User: How does this nanobody sit on its target, shikimate dehydrogenase (NADP(+)) from Companilactobacillus?

Target: MSQALYGLIGYPAMHSKSPQMHNAALSRLHIDAKYQAFEFPPTKLDEEVQKLKLMNIQGFNVTMPYKQAIISYLDEVDPLADKLQSVNTVKKVGQKWVGTSTDGPGFWHTIKNYPQKALILGTGGAARSIISSAPADVELKVYNRHSKRFDHHYQQLKELFGIELQPLSEIKNDLSEADLIVNATNAGMSDNESILSVEDLSQAKANAHVVDIIYRDTPTALINNALQAGLTAENGLNMLVGQGILSFNFWFGQPAPEDLMQKMVHQ

Starting nanobody: QLQLVESGGGLVQAGGSMRLSCAASGSFRSFYMGWHRQAPGKQRELVAAIGRFYTSYDDSVKGRFTISRDNTKNTVYLQMNSLKVEDTAVYYCARGFFAFTSGYDYWGQGTQVTVSS

Co-folded model of the target and the binder:
Amino acid sequence: MSQALYGLIGYPAMHSKSPQMHNAALSRLHIDAKYQAFEFPPTKLDEEVQKLKLMNIQGFNVTMPYKQAIISYLDEVDPLADKLQSVNTVKKVGQKWVGTSTDGPGFWHTIKNYPQKALILGTGGAARSIISSAPADVELKVYNRHSKRFDHHYQQLKELFGIELQPLSEIKNDLSEADLIVNATNAGMSDNESILSVEDLSQAKANAHVVDIIYRDTPTALINNALQAGLTAENGLNMLVGQGILSFNFWFGQPAPEDLMQKMVHQ
Amino acid sequence: QLQLVESGGGLVQAGGSMRLSCAASGSFRSFYMGWHRQAPGKQRELVAAIGRFYTSYDDSVKGRFTISRDNTKNTVYLQMNSLKVEDTAVYYCARGFFAFTSGYDYWGQGTQVTVSS
């Protein structure tokens, strides 16, 4: 008799755009379910997971800081999500909770012109998700700032994917052949710094596309620099929608209304 | 609409080998491709899956079966060695975003594999 429950867990979670896009999709398709945010600090994770089980939640998204921690509560984990140690989507199947990651496939779902060569900036969770789901025929080059932890990130990336991490200072060697350039770091989140200058981006192919996975109310400096260099560019809202579409498809076994979900996030 | 067409099935003696092929009418470059099987009276089960950085196998076929893909031909293969009678099933090729059986959105018509003792 109760309406089916779906949701998002995270800290913070209450300002997420996920409820508005999923609830619109549920209404459009006449699915008797609701999607709500559940925000709680890490000290309450065990308690809150038990509450979700008692509420008979049918599926949920997971965001920071719980993408790794949630794994210990799952009965099955998709092999890619397990390799990444990151789950953003959980579904109840019978009495079991199964987890996967829609972040990487979600990113690529929104890419209209698949590149021959993609440059990925960063080695964190978002970067790893994007790398792991890249089409097999895309040449990937991965860059990171040269920090005290560079060698650690180099070893991790090589172990995970067999990819040799390059110092960001060497990106100029590849800019003229790149079809896609992705900032998968948090550079530019809280300031007007850009990981690539207008001069850097002016060396790129005329039809190159720039993605900054960061979203904020004003364009990041990277987006502005890309546009000034004559390139197309987009922010992280499309990746947000892409992961949401794939989570919806996973939960309900039917195509999400993609243009509605895009509209709800971009309004 | 993507179409998947399996071929290469047939009759084989236990201990023998067989290679299945799955031709796609369009690109599957960013998808997981999987081989599933359904024995008479049983549910369809995932046998093997392949993505760019990952392959997986059901425990019952590990070491005997090998999944591979040729993106230039839009074709996925299943090399089956040391075949057993219990491998008898209809084998289906599928495309999906996830390695789970529930994450596949396009299916072929299937090809029969019969392993005789």
């Amino acid at each position: 008799m109760s309406q089916a429950l779906y949701g998002l867990i995270g800290y913070p979670a209450m300002h997420s755009k996920s409820p508005q896009m999923h609830n619109a999709a549920l209404s459009r398709l006449h699915i008797d379910a609701k999607y709500q945010a559940f925000e709680f600090p890490p000290t309450k994770l065990d308690e809150e997971v038990q509450k979700l089980k008692l509420m008979n939640i049918q599926g949920f998204n997971v965001t920071m800081p719980y993408k790794q921690a949630i794994i210990s509560y799952l009965d099955e984990v998709d092999p890619l999500a397990d390799k990444l140690q990151s789950v953003n989507t959980v579904k109840k199947v019978g009495q079991k909770w199964v987890g996967t990651s829609t972040d990487g496939p979600g990113f690529w779902h929104t890419i209209k012109n698949y590149p021959q060569k993609a440059l990925i900036l960063g080695t964190g969770g978002a970067a790893r998700s994007i790398i792991s789901s890249a089409p097999a025929d895309v040449e990937l080059k991965v860059y990171n700032r040269h920090s005290k932890r560079f060698d650690h990130h180099y070893q991790q990336l090589k172990e995970l994917f067999g990819i040799e991490l390059q110092p960001l200072s060497e990106i100029k060697n590849d800019l003229s052949e790149a079809d896609l350039i992705v900032n998968a770091t948090n550079a530019g989140m809280s300031d007007n710094e850009s990981i690539l200058s207008v001069e850097d981006l002016s060396q790129a192919k005329a039809n190159a596309h720039v993605v900054d996975i960061i979203y904020r109310d004003t364009p990041t400096a990277l987006i502005n620099n890309a546009l000034q260099a004559g390139l197309t560019a987009e922010n992280g809202l499309n990746m947000l929608v892409g992961q949401g579409i794939l989570s919806f498809n996973f939960w309900f076994g039917q195509p999400a209304p993609e243009d509605l979900m895009q509209k709800m996030v971009h309004q | 609409q993507l179409q998947l067409v399996e071929s290469g099935g047939g009759l084989v003696q236990a201990g023998g080998s067989m290679r299945l092929s799955c031709a796609a009418s369009g690109s599957f470059r960013s998808f997981y491709m999987g081989w599933h099987r359904q024995a008479p009276g049983k549910q369809r089960e995932l046998v093997a899956a392949i993505g760019r950085f990952y392959t997986s196998y059901d425990d019952s076929v590990k070491g005997r079966f090998t999944i591979s893909r040729d993106n230039t031909k839009n074709t996925v293969y299943l090399q089956m060695n040391s075949l057993k009678v219990e491998d008898t099933a209809v084998y289906y090729c599928a495309r999906g975003f996830f390695a789970f059986t529930s994450g596949y959105d396009y299916w072929g018509q299937g090809t029969q594999v019969t392993v005789s003792s």

Reply: All structures and binding effects here are computed, not measured. Numbering runs sequentially along each chain, without an antibody scheme.

In CDR1, Arg29 forms a salt bridge with target Asp137, and Tyr32 rests on target Leu80. In CDR2, Arg52 hydrogen-bonds to the target backbone, Phe53 lies against target Ile131, Ser132 and Phe161, and Tyr54 meets target Pro79. CDR3 spreads Phe97, Phe98 and Phe100 across a target surface that includes Asp78, Thr100, Leu246 and Phe250.

User: What happens with Phe53→Leu, Phe97→Tyr, Phe100→Asp and Ser102→Gly together?

Reply: This candidate is strongly disfavored by the calculation, with no reliable pose. Binder Phe100 lies beside target Asp78 and Phe250, so an aspartate there may bring repulsion and lose nonpolar contact, but no single replacement can be blamed.

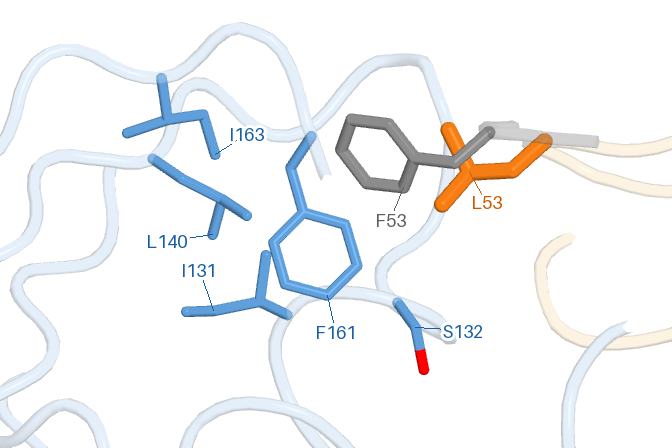
Phe53→Leu near target Ile131 and Phe161, with the old side chain gray, the new one orange and target residues blue. Here and below, any dashes link polar atoms that lie close in one sampled model; the text goes by what most predictions agree on, which may be fewer bonds.

User: And Tyr54→Val?

Reply: The modelled interface improves, making this the parent sequence. Valine keeps the contact with target Pro79 and adds Leu80, suggesting that a compact, branched side chain suits this nonpolar helical patch. Binder Tyr32 stops packing against Leu80, while binder Phe31 gains target Pro105, Trp108 and Ser133.

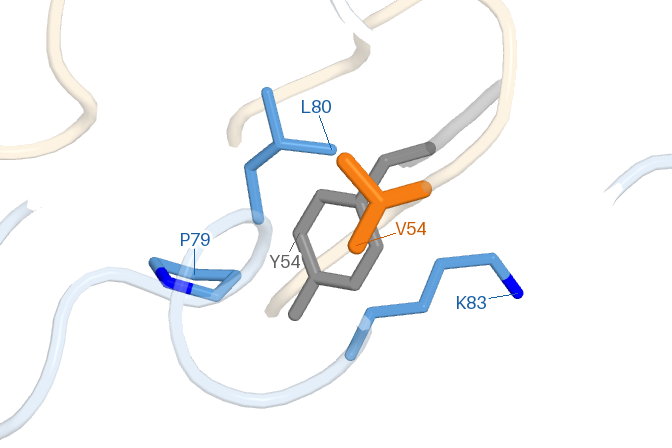
Tyr54→Val beside target Pro79, Leu80 and Lys83.

User: What about Tyr32→Arg, Arg52→Val, Phe98→Tyr and Phe100→Leu?

Reply: They are predicted to weaken binding greatly, and the nanobody cannot be placed with confidence. The replacements remove binder Tyr32, now hydrogen-bonded to target Asp78 and Leu80, and binder Arg52, bonded to the backbone of target Pro135 and Val138. Either loss could contribute.

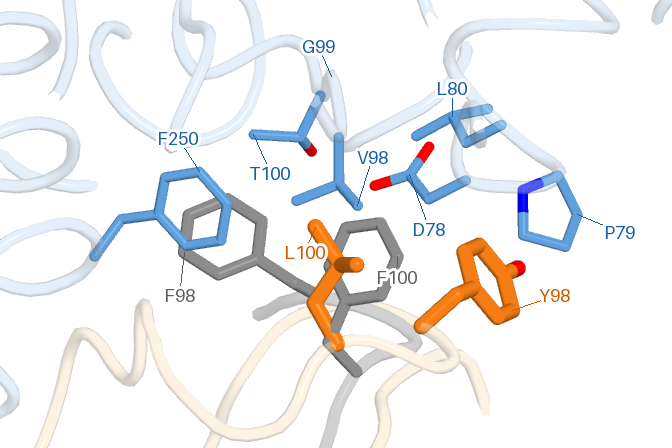
Phe100→Leu and Phe98→Tyr near target Asp78, Thr100 and Phe250.

User: How do Arg29→Leu, Phe31→Val, Phe53→Leu and Val54→Glu fare?

Reply: The set is computed to be highly unfavorable. Aromatic side chains shrink, and a charge replaces the valine against target Pro79 and Leu80. Poorer nonpolar packing is plausible, though there is no dependable pose to inspect.

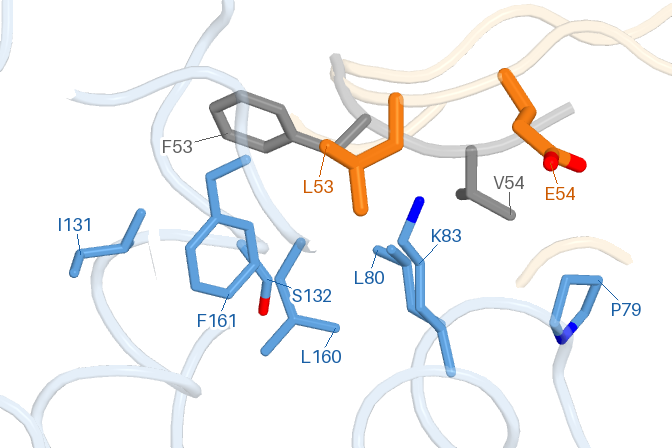
Phe53→Leu and Val54→Glu with target Pro79, Leu80 and Phe161.

User: What does Phe100→Leu do alone?

Reply: Predicted binding is essentially unchanged, so the parent sequence stays. Leucine still reaches target Asp78, Val98 and Phe250, exchanging Val77 and Gly99 for Glu76, while binder Phe31 loses its packing. The ring at position 100 appears dispensable.

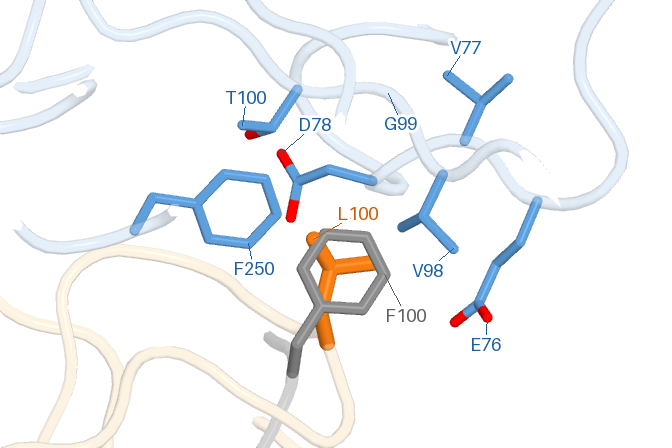
Phe100→Leu among target Glu76, Asp78, Val98 and Phe250.

User: And Phe31→Pro?

Reply: The calculation favors it, and Pro31 joins Val54 in the parent sequence. Proline keeps target Pro105 but gives up Trp108 and Ser133, while binder Phe53 gains target Lys83. The contacts alone do not explain the gain; less bulk may let the loop settle better.

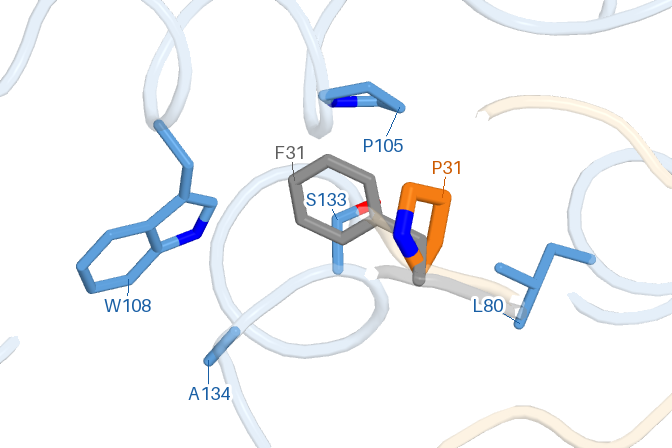
Phe31→Pro near target Pro105, Trp108 and Ser133.

User: What follows from Ala99→Gly?

Reply: The modelled interface deteriorates. Alanine touches target Pro79 and makes a backbone hydrogen bond to target Asp78, whereas glycine only grazes Asp78. Binder Phe100 picks up a backbone bond to that aspartate, but binder Tyr32 leaves it for target Ser133. Added flexibility may unsettle this particular arrangement.

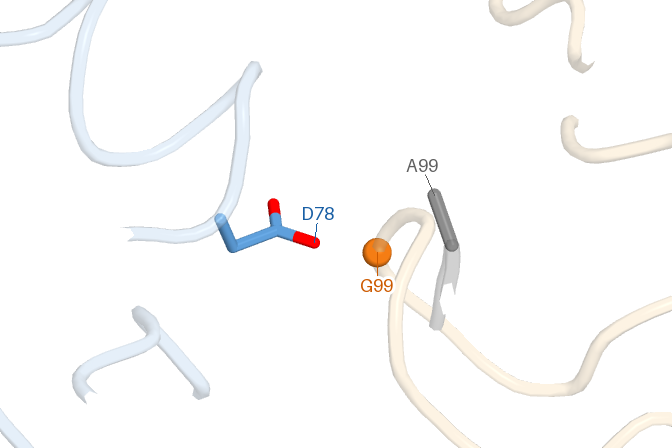
Ala99→Gly beside target Asp78, with the old binder laid onto the new pose.

User: How about Phe97→Leu?

Reply: It is computed to be about neutral and is not kept. Both side chains rest on target Leu246, so a smaller hydrophobic residue seems sufficient.

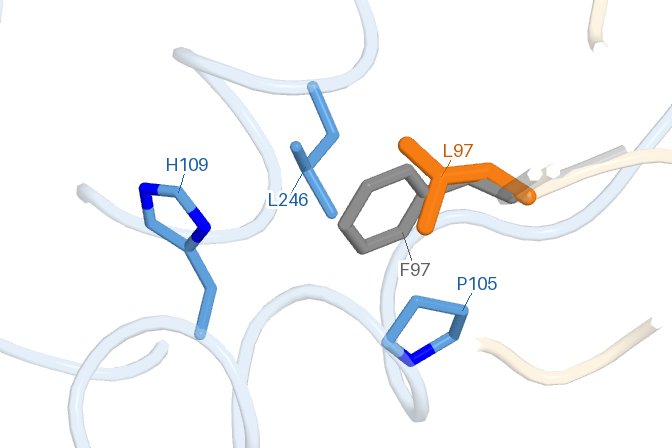
Phe97→Leu with target Pro105, His109 and Leu246.

User: And Pro31→Leu?

Reply: The modelled interface holds about level, and proline stays. Leucine adds target Leu80 and Ser133 to the Pro105 contact, while binder Phe53 loses target Lys83. Proline's rigidity therefore seems unnecessary, and broader contact brings no clear benefit.

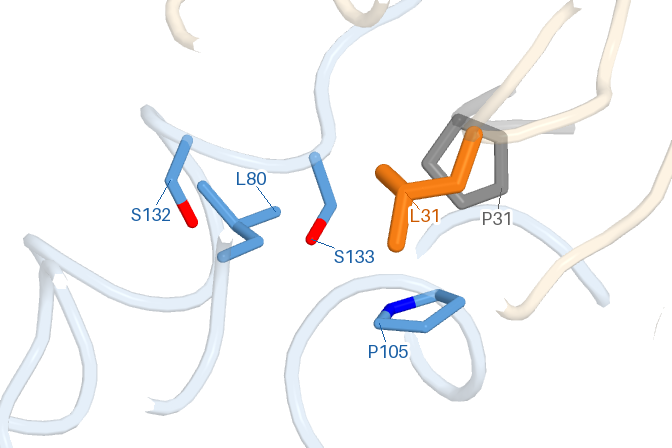
Pro31→Leu near target Leu80, Pro105 and Ser133.

User: What does Arg52→Phe do?

Reply: It is predicted to weaken binding sharply. Arginine hydrogen-bonds to the backbone of target Pro135 and Val138 and leans on Leu140. Phenylalanine lies along target Ser133 through Ala136 but cannot donate hydrogen bonds to the loop's carbonyls, which probably explains the loss. Binder Phe53 also parts from target Ile131.

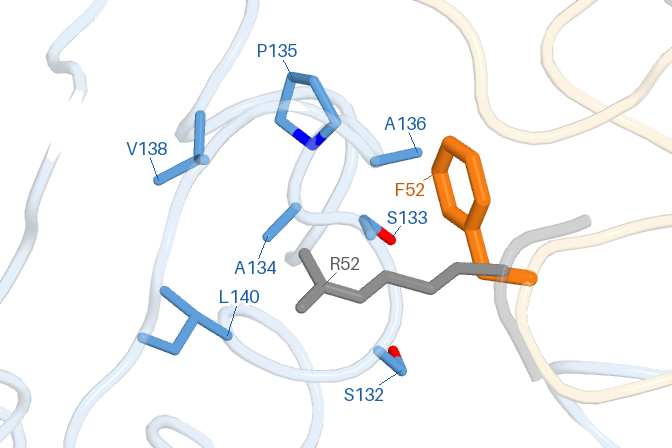
Arg52→Phe beside target Pro135, Ala136, Val138 and Leu140.

User: What about Pro31→Met, Tyr32→Met, Phe53→Gly and Ser102→Asp?

Reply: The calculation heavily disfavors this candidate and yields no trustworthy pose. Glycine removes the ring against target Ile131, Phe161 and Ile163, and binder Met32 lacks tyrosine's hydrogen-bonding hydroxyl. The individual effects cannot be separated.

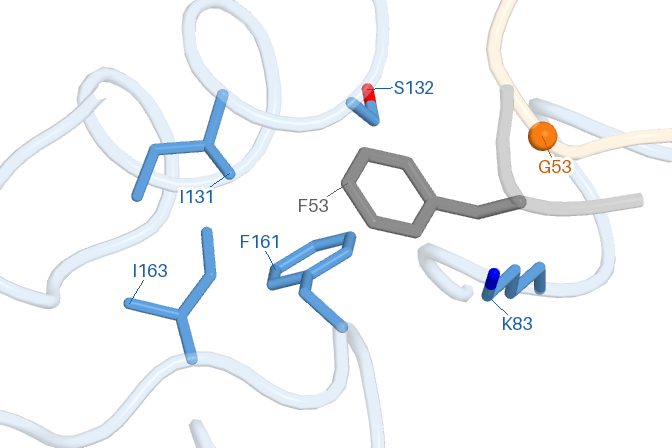
Phe53→Gly with target Ile131, Phe161 and Ile163.

User: And Tyr32→Glu, Phe53→Tyr, Val54→Leu and Phe98→Trp?

Reply: The modelled interface deteriorates severely, and the pose shifts. Binder Tyr53 and Trp98 gain hydrogen bonds to target Lys83 and Thr100 respectively, and binder Leu54 keeps valine's neighbors. However, binder Glu32 hardly reaches the target, and positions 32 and 99 lose their bonds to target Asp78. Repulsion between the acidic side chains is one possible cause.

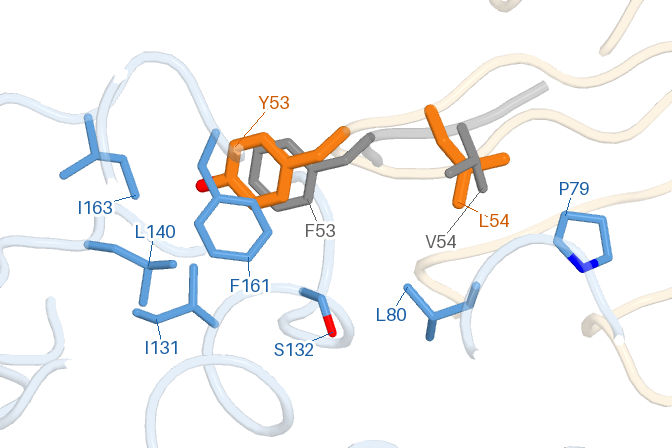
Phe53→Tyr and Val54→Leu near target Pro79, Leu80, Ile131 and Phe161.

User: What happens with Val54→Tyr?

Reply: The reversal is computed to be unfavorable. Valine touches target Pro79, Leu80 and Lys83, while tyrosine retains only Pro79, again suggesting that the compact side chain fits better.

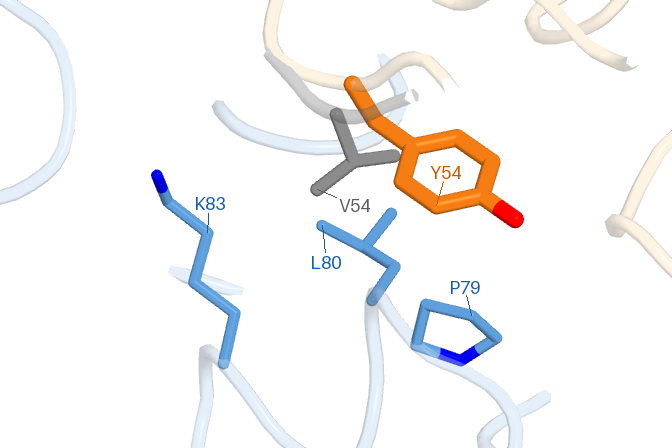
Val54→Tyr beside target Pro79, Leu80 and Lys83.

User: And Phe53→Leu alone?

Reply: Binding is predicted to weaken. Leucine keeps target Lys83, Ser132 and Phe161 and gains Leu80, but loses Ile131 and Ile163. The ring's longer reach into this hydrophobic patch appears to matter.

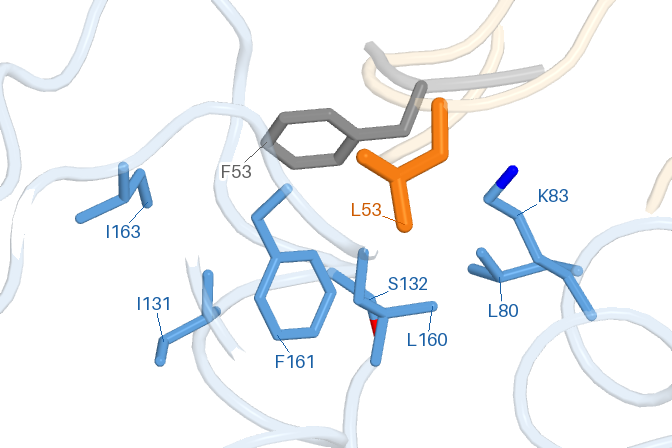
Phe53→Leu among target Leu80, Ile131, Phe161 and Ile163.

User: How do Arg29→Ser, Tyr32→Phe, Ala99→Gly and Phe100→Leu fare?

Reply: Together they are predicted to strengthen binding, and all enter the parent sequence. Binder Ser29 keeps arginine's contact with target Tyr114. Binder Phe32 trades tyrosine's hydrogen bonds for packing against target Leu80, Pro105 and Ser133. Binder Leu100 leaves target Val98 and Phe250 and takes over Ala99's roles, touching target Pro79 and bonding through its backbone to target Asp78.

Alone, Gly99 is disfavored and Leu100 is neutral in an earlier parent sequence, so context may matter, and no replacement earns individual credit.

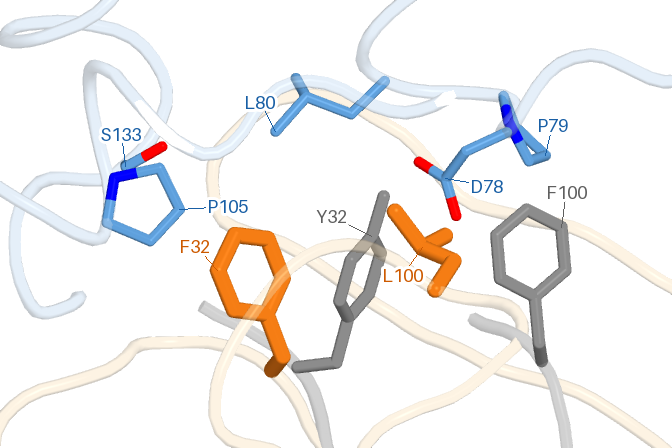
Phe100→Leu and Tyr32→Phe near target Asp78, Pro79, Leu80 and Pro105, with the old binder laid onto the new pose.

User: Which design is best overall?

Reply: That last candidate, which is computed to be far more favorable than the start. It carries Arg29→Ser, Phe31→Pro, Tyr32→Phe, Tyr54→Val, Ala99→Gly and Phe100→Leu.

Final nanobody: QLQLVESGGGLVQAGGSMRLSCAASGSFSSPFMGWHRQAPGKQRELVAAIGRFVTSYDDSVKGRFTISRDNTKNTVYLQMNSLKVEDTAVYYCARGFFGLTSGYDYWGQGTQVTVSS

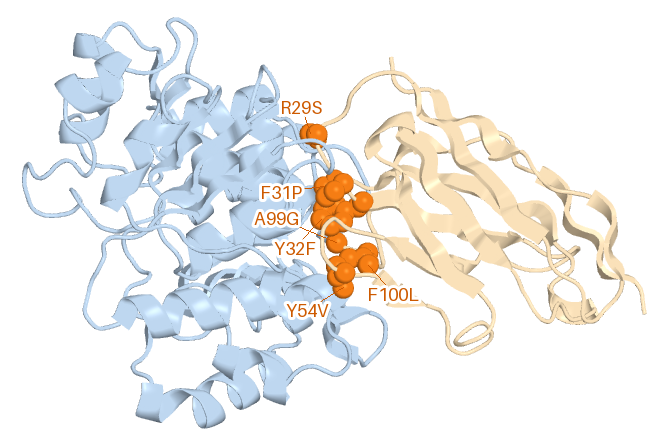
The final complex, with the target pale blue, the binder pale orange and side chains that differ from the start as orange spheres.

User: What does this target want from a binder?

Reply: The predictions most clearly favor a CDR2 with Arg52 donating hydrogen bonds to the target's Pro135 and Val138 backbone, aromatic Phe53 reaching target Ile131, Phe161 and Ile163, and compact Val54 against target Pro79 and Leu80.

Elsewhere on the binder, they favor proline or leucine at 31 and accept leucine or phenylalanine at 97 and 100. The favored designs keep Phe98 against target Thr100 and Phe250, along with a CDR3 backbone hydrogen bond to target Asp78. Binder Ser29, Phe32, Gly99 and Leu100 are favored as a set.

The predictions argue against phenylalanine at binder position 52, leucine at 53, tyrosine at 54 and glycine at 99 on its own. Acidic residues facing target Asp78 through Leu80 also look risky, though that evidence comes only from combined replacements.